Interviewer: The only cysteine in our target, a DUF211 domain-containing protein, lies on the strand where an 89-residue minibinder is modelled to dock.

The target reads: MADVRRIVLDVLIPHDPSLLEFTDRIAEVDGVGGATATVVELDEDVQNLTVAVEGQRLEYEAIEATIEDLGGTIHSVDQVACGERVVERRPTPQDG

The starting binder reads: SSAELLEIEIREEGGKLILTFRLDNEEYEAVSKNIDVSKFAADFLAEIKEEESFEELAEVLVEKAKEYGEEFAEKLKEKVEKVLEKKKQ

Backbone model:
Amino acid sequence: MADVRRIVLDVLIPHDPSLLEFTDRIAEVDGVGGATATVVELDEDVQNLTVAVEGQRLEYEAIEATIEDLGGTIHSVDQVACGERVVERRPTPQDG
Amino acid sequence: SSAELLEIEIREEGGKLILTFRLDNEEYEAVSKNIDVSKFAADFLAEIKEEESFEELAEVLVEKAKEYGEEFAEKLKEKVEKVLEKKKQ
């Protein structure tokens, strides 16, 4: 079974809410294990961020809605990774 | 502990759409120009369903690729088939 594990977004946000509050709100979305926002460019009125979201089963629509509720605009979806956790190889009785 | 990974990655590089299929230590790439990467990725996200297998996700990618061009869809299908053949081994 394959789930969305990582989404990287280019986001424009106003200076309110703070970057910390923005990041915390995204991290609270169900399925999100962590969120990181990196400022790419600052303007008088907006910030351009790269937002990397990781988790076990991300729901893009929920992440999108949260960003928009905070006054942000998703400029682009820069990366999506879907993964399937395959069965780990069974360890041998000893390491050899 | 590490697990064997099976991954599909959609990204933009240099104005090109890059699709990477990764099985363990092997990578397969399909590249296309003149595709709106953000729209392709967003459309893919909107179409994936609960509990899809890797094969089902790869099929979604191929179907979406057809909307952007028959040549791209054919190239993508070839890469998908190689990955699926390896997975069965």
């Amino acid at each position: 079974m394959a789930d969305v594990r990582r989404i990287v977004l280019d986001v424009l946000i106003p200076h309110d809410p703070s970057l910390l509050e923005f990041t915390d709100r995204i991290a609270e979305v169900d399925g999100v294990g962590g969120a990181t926002a990196t400022v790419v460019e600052l303007d008088e009125d907006v910030q351009n961020l790269t937002v990397a979201v990781e988790g076990q089963r991300l729901e893009y629509e929920a992440i999108e809605a949260t960003i928009e509720d905070l006054g942000g605009t998703i400029h682009s979806v820069d990366q999506v990774a879907c993964g399937e956790r395959v069965v780990e190889r069974r360890p041998t009785p000893q390491d050899g | 502990s590490s697990a064997e990974l099976l991954e599909i990655e959609i990204r933009e590089e240099g104005g090109k759409l890059i699709l990477t299929f990764r099985l363990d230590n092997e990578e397969y790439e399909a590249v296309s120009k003149n595709i709106d990467v953000s729209k392709f990725a967003a459309d893919f996200l909107a179409e994936i369903k609960e509990e899809e297998s890797f094969e089902e996700l790869a099929e979604v990618l191929v179907e979406k690729a057809k909307e952007y061009g028959e040549e791209f869809a054919e190239k993508l299908k070839e890469k998908v088939e190689k990955v699926l053949e390896k997975k069965k081994q």

How do they meet?

Designer: The binder's first strand pairs, backbone to backbone, with the target strand around that cysteine, C82, while its first helix covers neighbouring hydrophobic side chains. Every structure and outcome we discuss is computed, not measured.

Interviewer: Could L6->V cost the binder some of its grip?

Designer: No, the predicted grip tightens, making this the running best. On the first strand, valine keeps the backbone hydrogen bond to target E84, though leucine's packing there goes, as does binder E4's bond to target V86. Those losses don't explain a gain; valine's preference for strands might.

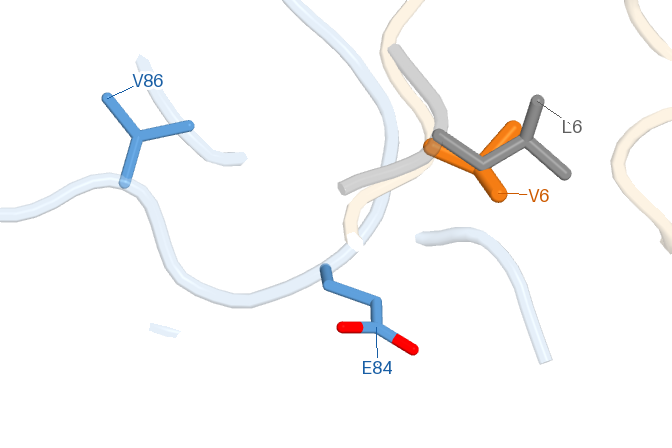
L6->V beside target E84 and V86, with the old side chain gray, the new one orange and target residues blue. Dashes in these pictures mark polar contacts in a single prediction; a bond that most other predictions lack is treated as absent in the text.

Interviewer: Is the E9->V variant worse at binding than the running best?

Designer: No, they're predicted to be comparable, so E9 stays. This strand position trades a salt bridge with target R6 for packing against target A81, while still touching Q79. The changes may cancel.

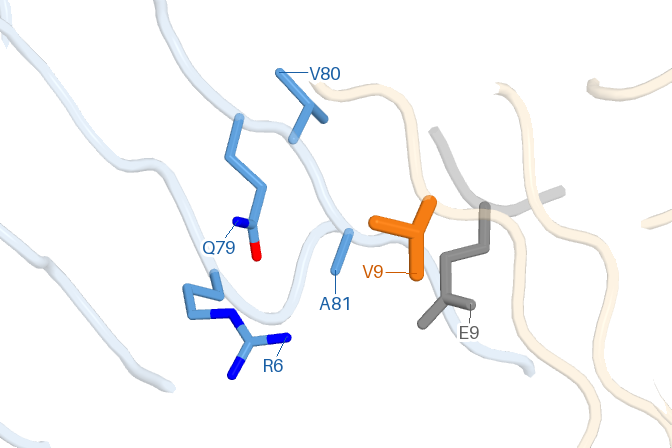
E9->V with target R6, Q79, V80 and A81.

Interviewer: Imagine changing only S38->M. How would affinity compare?

Designer: Far lower, by prediction. In the first helix, serine rests against target S76 and hydrogen-bonds to the backbone of V77. Methionine is bulkier and lacks the hydroxyl, which may be why this variant cannot be placed reliably.

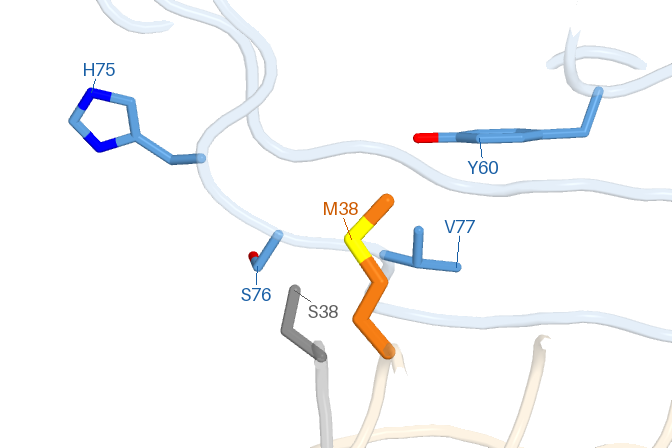
S38->M with target Y60, H75, S76 and V77.

Interviewer: Is E12->Q predicted to bind more strongly?

Designer: No, it appears to bind more weakly. Glutamate sits near the like charge of target D78, but their backbones share a hydrogen bond. Glutamine removes the charge yet hardly reaches D78, so lost strand pairing may outweigh any relief.

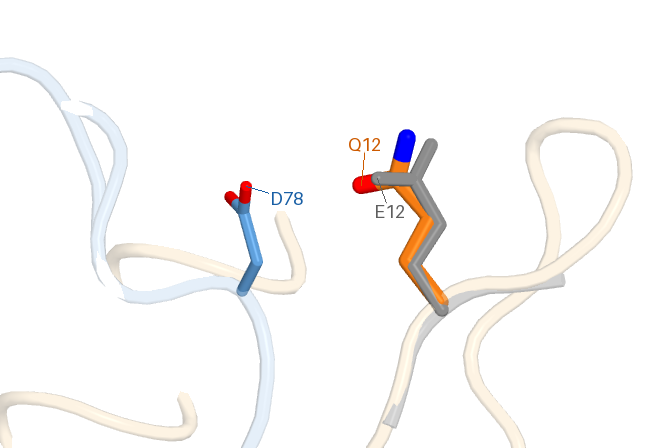
E12->Q beside target D78.

Interviewer: Is the effect of E4->D + L5->D on affinity positive, negative or null?

Designer: Strongly positive in the predictions, and both are carried forward. The old residues only grazed target E84. Now binder D4, in the opening loop, forms salt bridges with target R5 and R85 and lies against G83 and E84. Binder D5, on the strand, hydrogen-bonds to the backbones of target E84 and V86, and binder L45 gains contact with target I7. Short acidic side chains seem to suit this arginine-bearing corner, though the credit can't be divided.

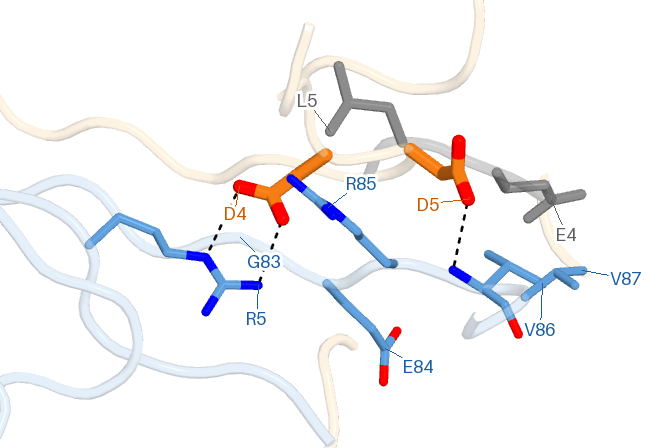
E4->D + L5->D near target R5, E84, R85 and V86, with the old binder laid onto the new pose.

Interviewer: Is D4->N + F54->D worth synthesizing for tighter binding?

Designer: No, it's expected to bind far worse. Binder position 4 loses its salt bridges, D5 loses its hydrogen bonds, and the binder shifts. Position 54, in the second helix, gives up faint contact with target A2 and E84. Either swap could contribute.

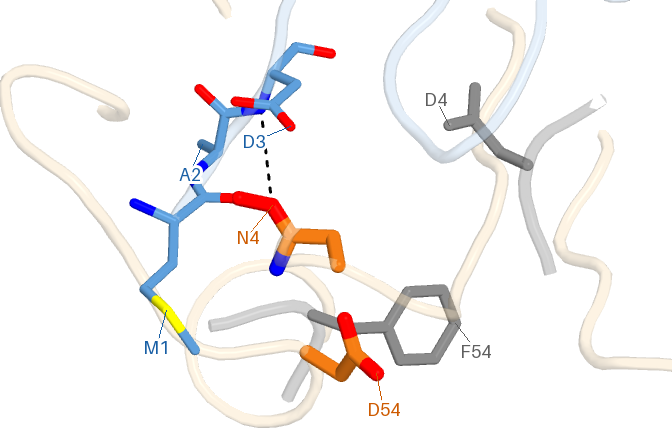
D4->N + F54->D near target M1, A2 and D3, with the old binder laid onto the new pose.

Interviewer: Could D4->N alone cost some grip?

Designer: Yes, the modelled grip loosens. Asparagine is similar in shape but neutral, and the bridges to target R5 and R85 vanish along with binder D5's bonds. That suggests the charge anchors this segment, and that F54->D added to the pair's larger loss.

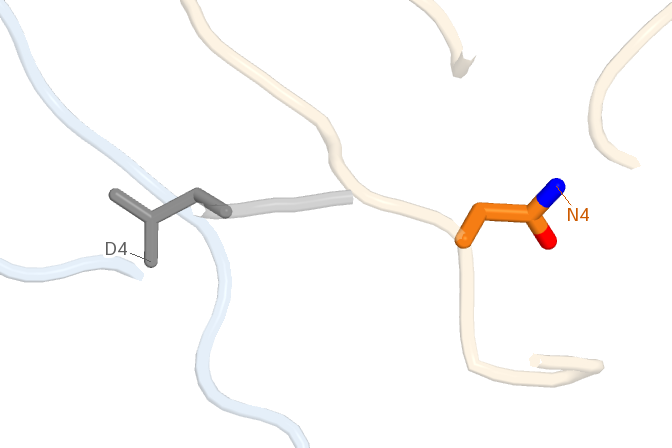
D4->N, with the old binder laid onto the new pose and no target residue near enough to draw.

Interviewer: Is E9->S + E51->R worse than the running best?

Designer: Yes, it's predicted to be much worse. Serine touches target A81 but loses R6 and Q79. In the binder's loop, position 51 lets go of target M1, and E52 loses its backbone bond to target A2. New contacts, including a salt bridge from binder K49 to target E61, apparently don't compensate.

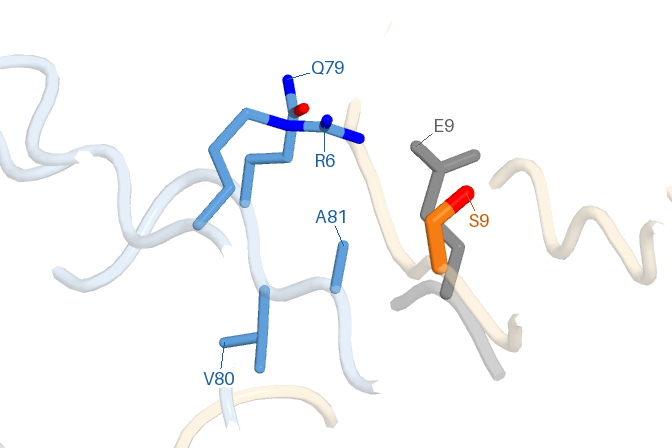
E9->S with target R6, Q79, V80 and A81.

Interviewer: Imagine a version differing only by L45->V. How would it compare?

Designer: Its computed affinity is far lower. From the first helix, leucine reaches target V4, I7, Y60 and V80. The shorter valine keeps only Y60 and V80, probably leaving this hydrophobic patch underfilled.

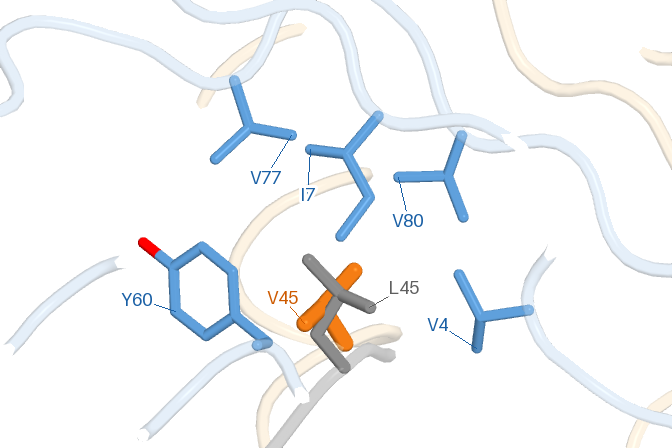
L45->V among target V4, I7, Y60, V77 and V80.

Interviewer: Is V6->P predicted to bind more strongly?

Designer: No, the prediction is weaker binding. Proline has no backbone amide hydrogen to donate, a likely reason the strand's bond to target E84 disappears. It touches target A81 instead, and binder D4 loses its bridge to target R5.

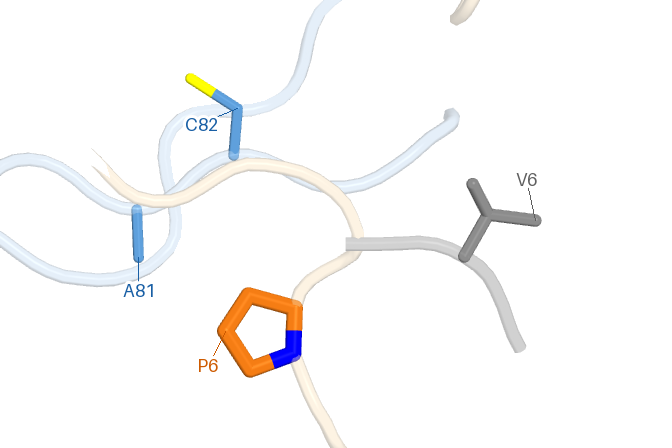
V6->P near target A81 and C82, with the old binder laid onto the new pose.

Interviewer: Is the effect of S2->A + E12->L positive, negative or null?

Designer: Sharply negative, as computed. Binder S2, in the opening loop, had no lasting contact, whereas E12 paired with target D78. I suspect position 12, but the swaps come together and the variant has no trustworthy docked structure.

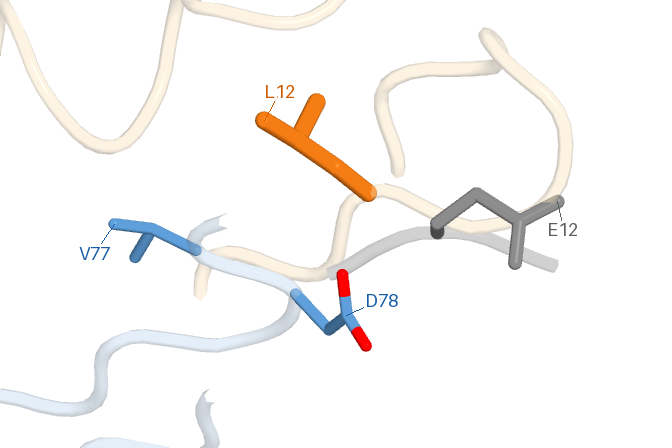
E12->L near target V77 and D78, with the variant laid onto the earlier design's pose.

Interviewer: Is E9->V worth synthesizing on the present running best?

Designer: Yes, likely: predicted binding improves, and the swap is kept. Valine again gives up target R6 and lies against Q79 and A81. The same trade was neutral earlier, so these contacts don't explain the difference; perhaps binder D4 and D5 change its value.

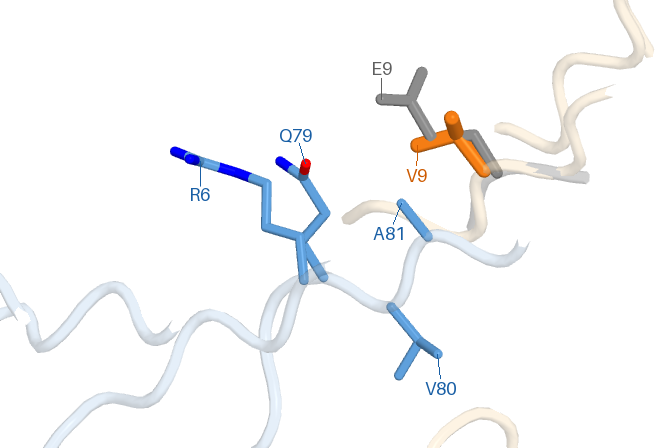
E9->V beside target R6, Q79, V80 and A81.

Interviewer: Could V37->I + S38->G cost some grip?

Designer: Yes, the predicted grip loosens greatly. Helix position 37 only brushes target V77 either way, while glycine loses serine's hydrogen bond to V77 and its packing against target S76. Glycine also tends to destabilize helices, making it the likelier cause, though it isn't isolated.

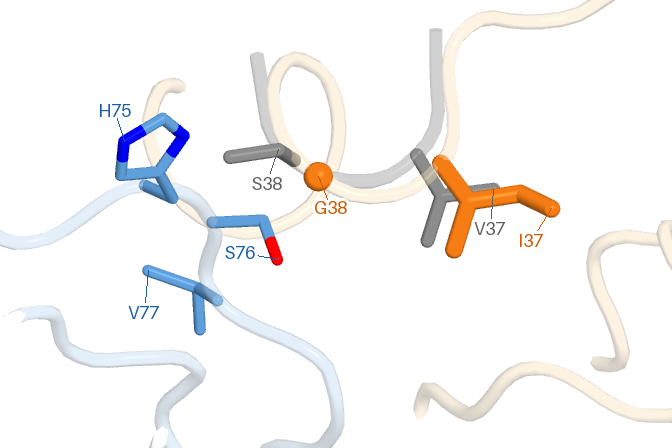
V37->I + S38->G with target H75, S76 and V77.

Interviewer: Is D4->S + I10->F worse than the running best?

Designer: Yes, far worse by prediction, with no dependable placement on the target. Serine cannot replace aspartate's salt bridges to target R5 and R85, and phenylalanine might crowd the strand where isoleucine paired with target V80. Both explanations are tentative.

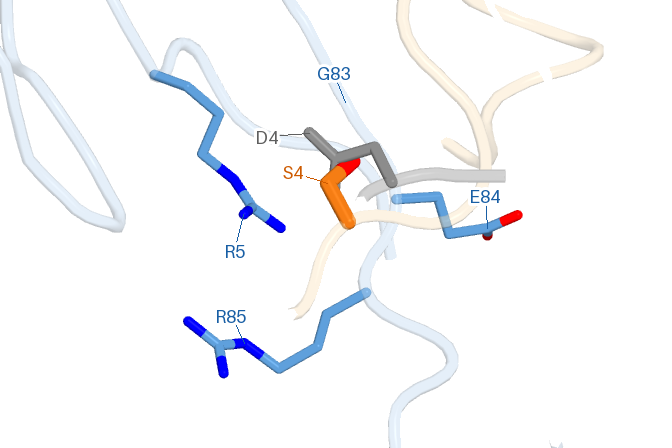
D4->S with target R5, G83, E84 and R85.

Interviewer: Imagine I8->M + L57->Y. How would affinity compare?

Designer: It's predicted to be higher, and this becomes the running best. Methionine keeps the strand's backbone bond to target C82 and adds packing against it. In the second helix, tyrosine retains leucine's contacts with target A2 and C82, reaches D3 and hydrogen-bonds to A2's backbone. Binder F54 also gains a backbone hydrogen bond to target E84. Together the swaps seem to enclose the cysteine more fully.

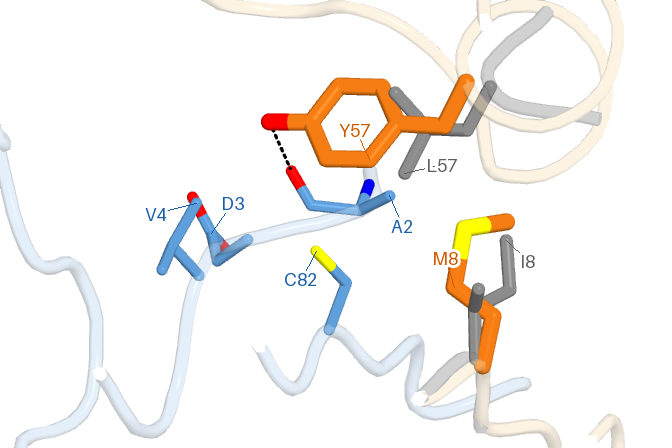
I8->M + L57->Y with target A2, D3, V4 and C82.

Interviewer: Is A3->Q + I10->Y predicted to bind more strongly?

Designer: No, its computed binding is much weaker, and its position is uncertain. Binder A3, in the loop, only skimmed target R85, while I10 both paired with and nestled against target V80. An aromatic ring may be too large there, although again a second swap clouds the cause.

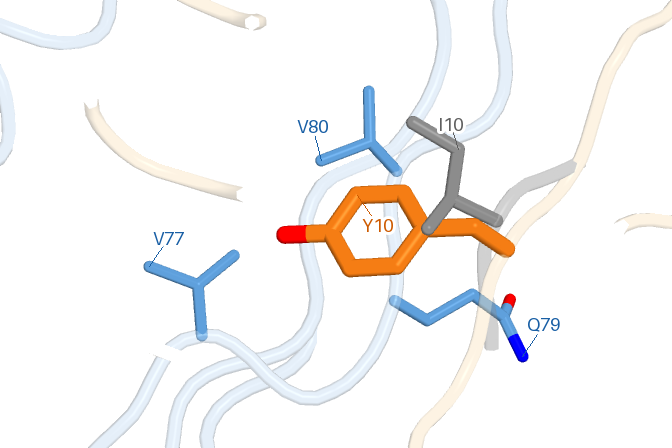
I10->Y with target V77, Q79 and V80.

Interviewer: Is the effect of V9->E + E51->D positive, negative or null?

Designer: Roughly null in the predictions, so the running best stands. Glutamate keeps target Q79 but loses A81, without regaining the R6 bridge. The loop aspartate still touches target M1, and binder S2 loses a hydrogen bond to target R85. The contacts don't reveal whether the swaps are individually neutral or offsetting.

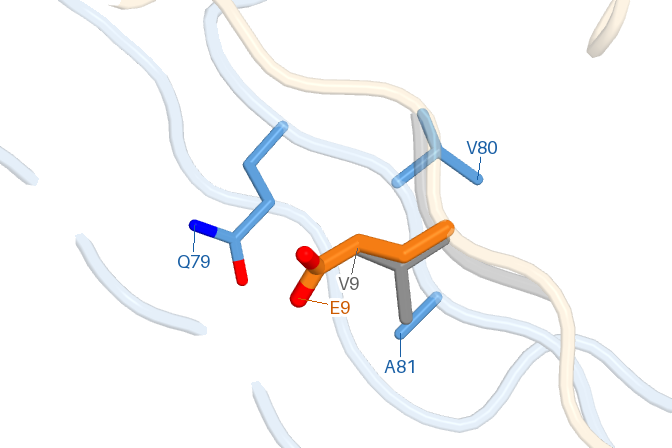
V9->E with target Q79, V80 and A81.

Interviewer: Which design comes out best overall?

Designer: The one carrying E4->D + L5->D + L6->V + I8->M + E9->V + L57->Y. It is predicted to bind far better than the start, with a confidently modelled interface.

Its sequence is: SSADDVEMVIREEGGKLILTFRLDNEEYEAVSKNIDVSKFAADFLAEIKEEESFEEYAEVLVEKAKEYGEEFAEKLKEKVEKVLEKKKQ

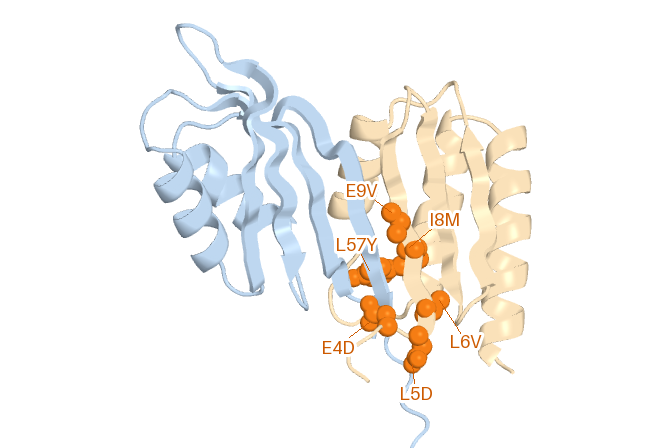
The whole final complex, with the target pale blue, the binder pale orange and side chains that differ from the start as orange spheres.

Interviewer: So what does this target want from a binder?

Designer: The predictions favor continuous strand pairing, with binder D5 and V6 bonded to target E84, M8 to target C82, I10 to target V80, and E12 to target D78. They favor aspartate at binder position 4, facing target R5, a small hydrogen-bonding serine at 38, and leucine's reach at 45. Methionine at 8 and tyrosine at 57 help as a pair around the cysteine, while valine's benefit at 9 depends on context.

They disfavor neutralizing binder positions 4 or 12, proline at 6, bulk at 38 and shortening 45. Aromatics at 10, glycine at 38, arginine at 51 and aspartate at 54 also look risky, though each appears only alongside another swap.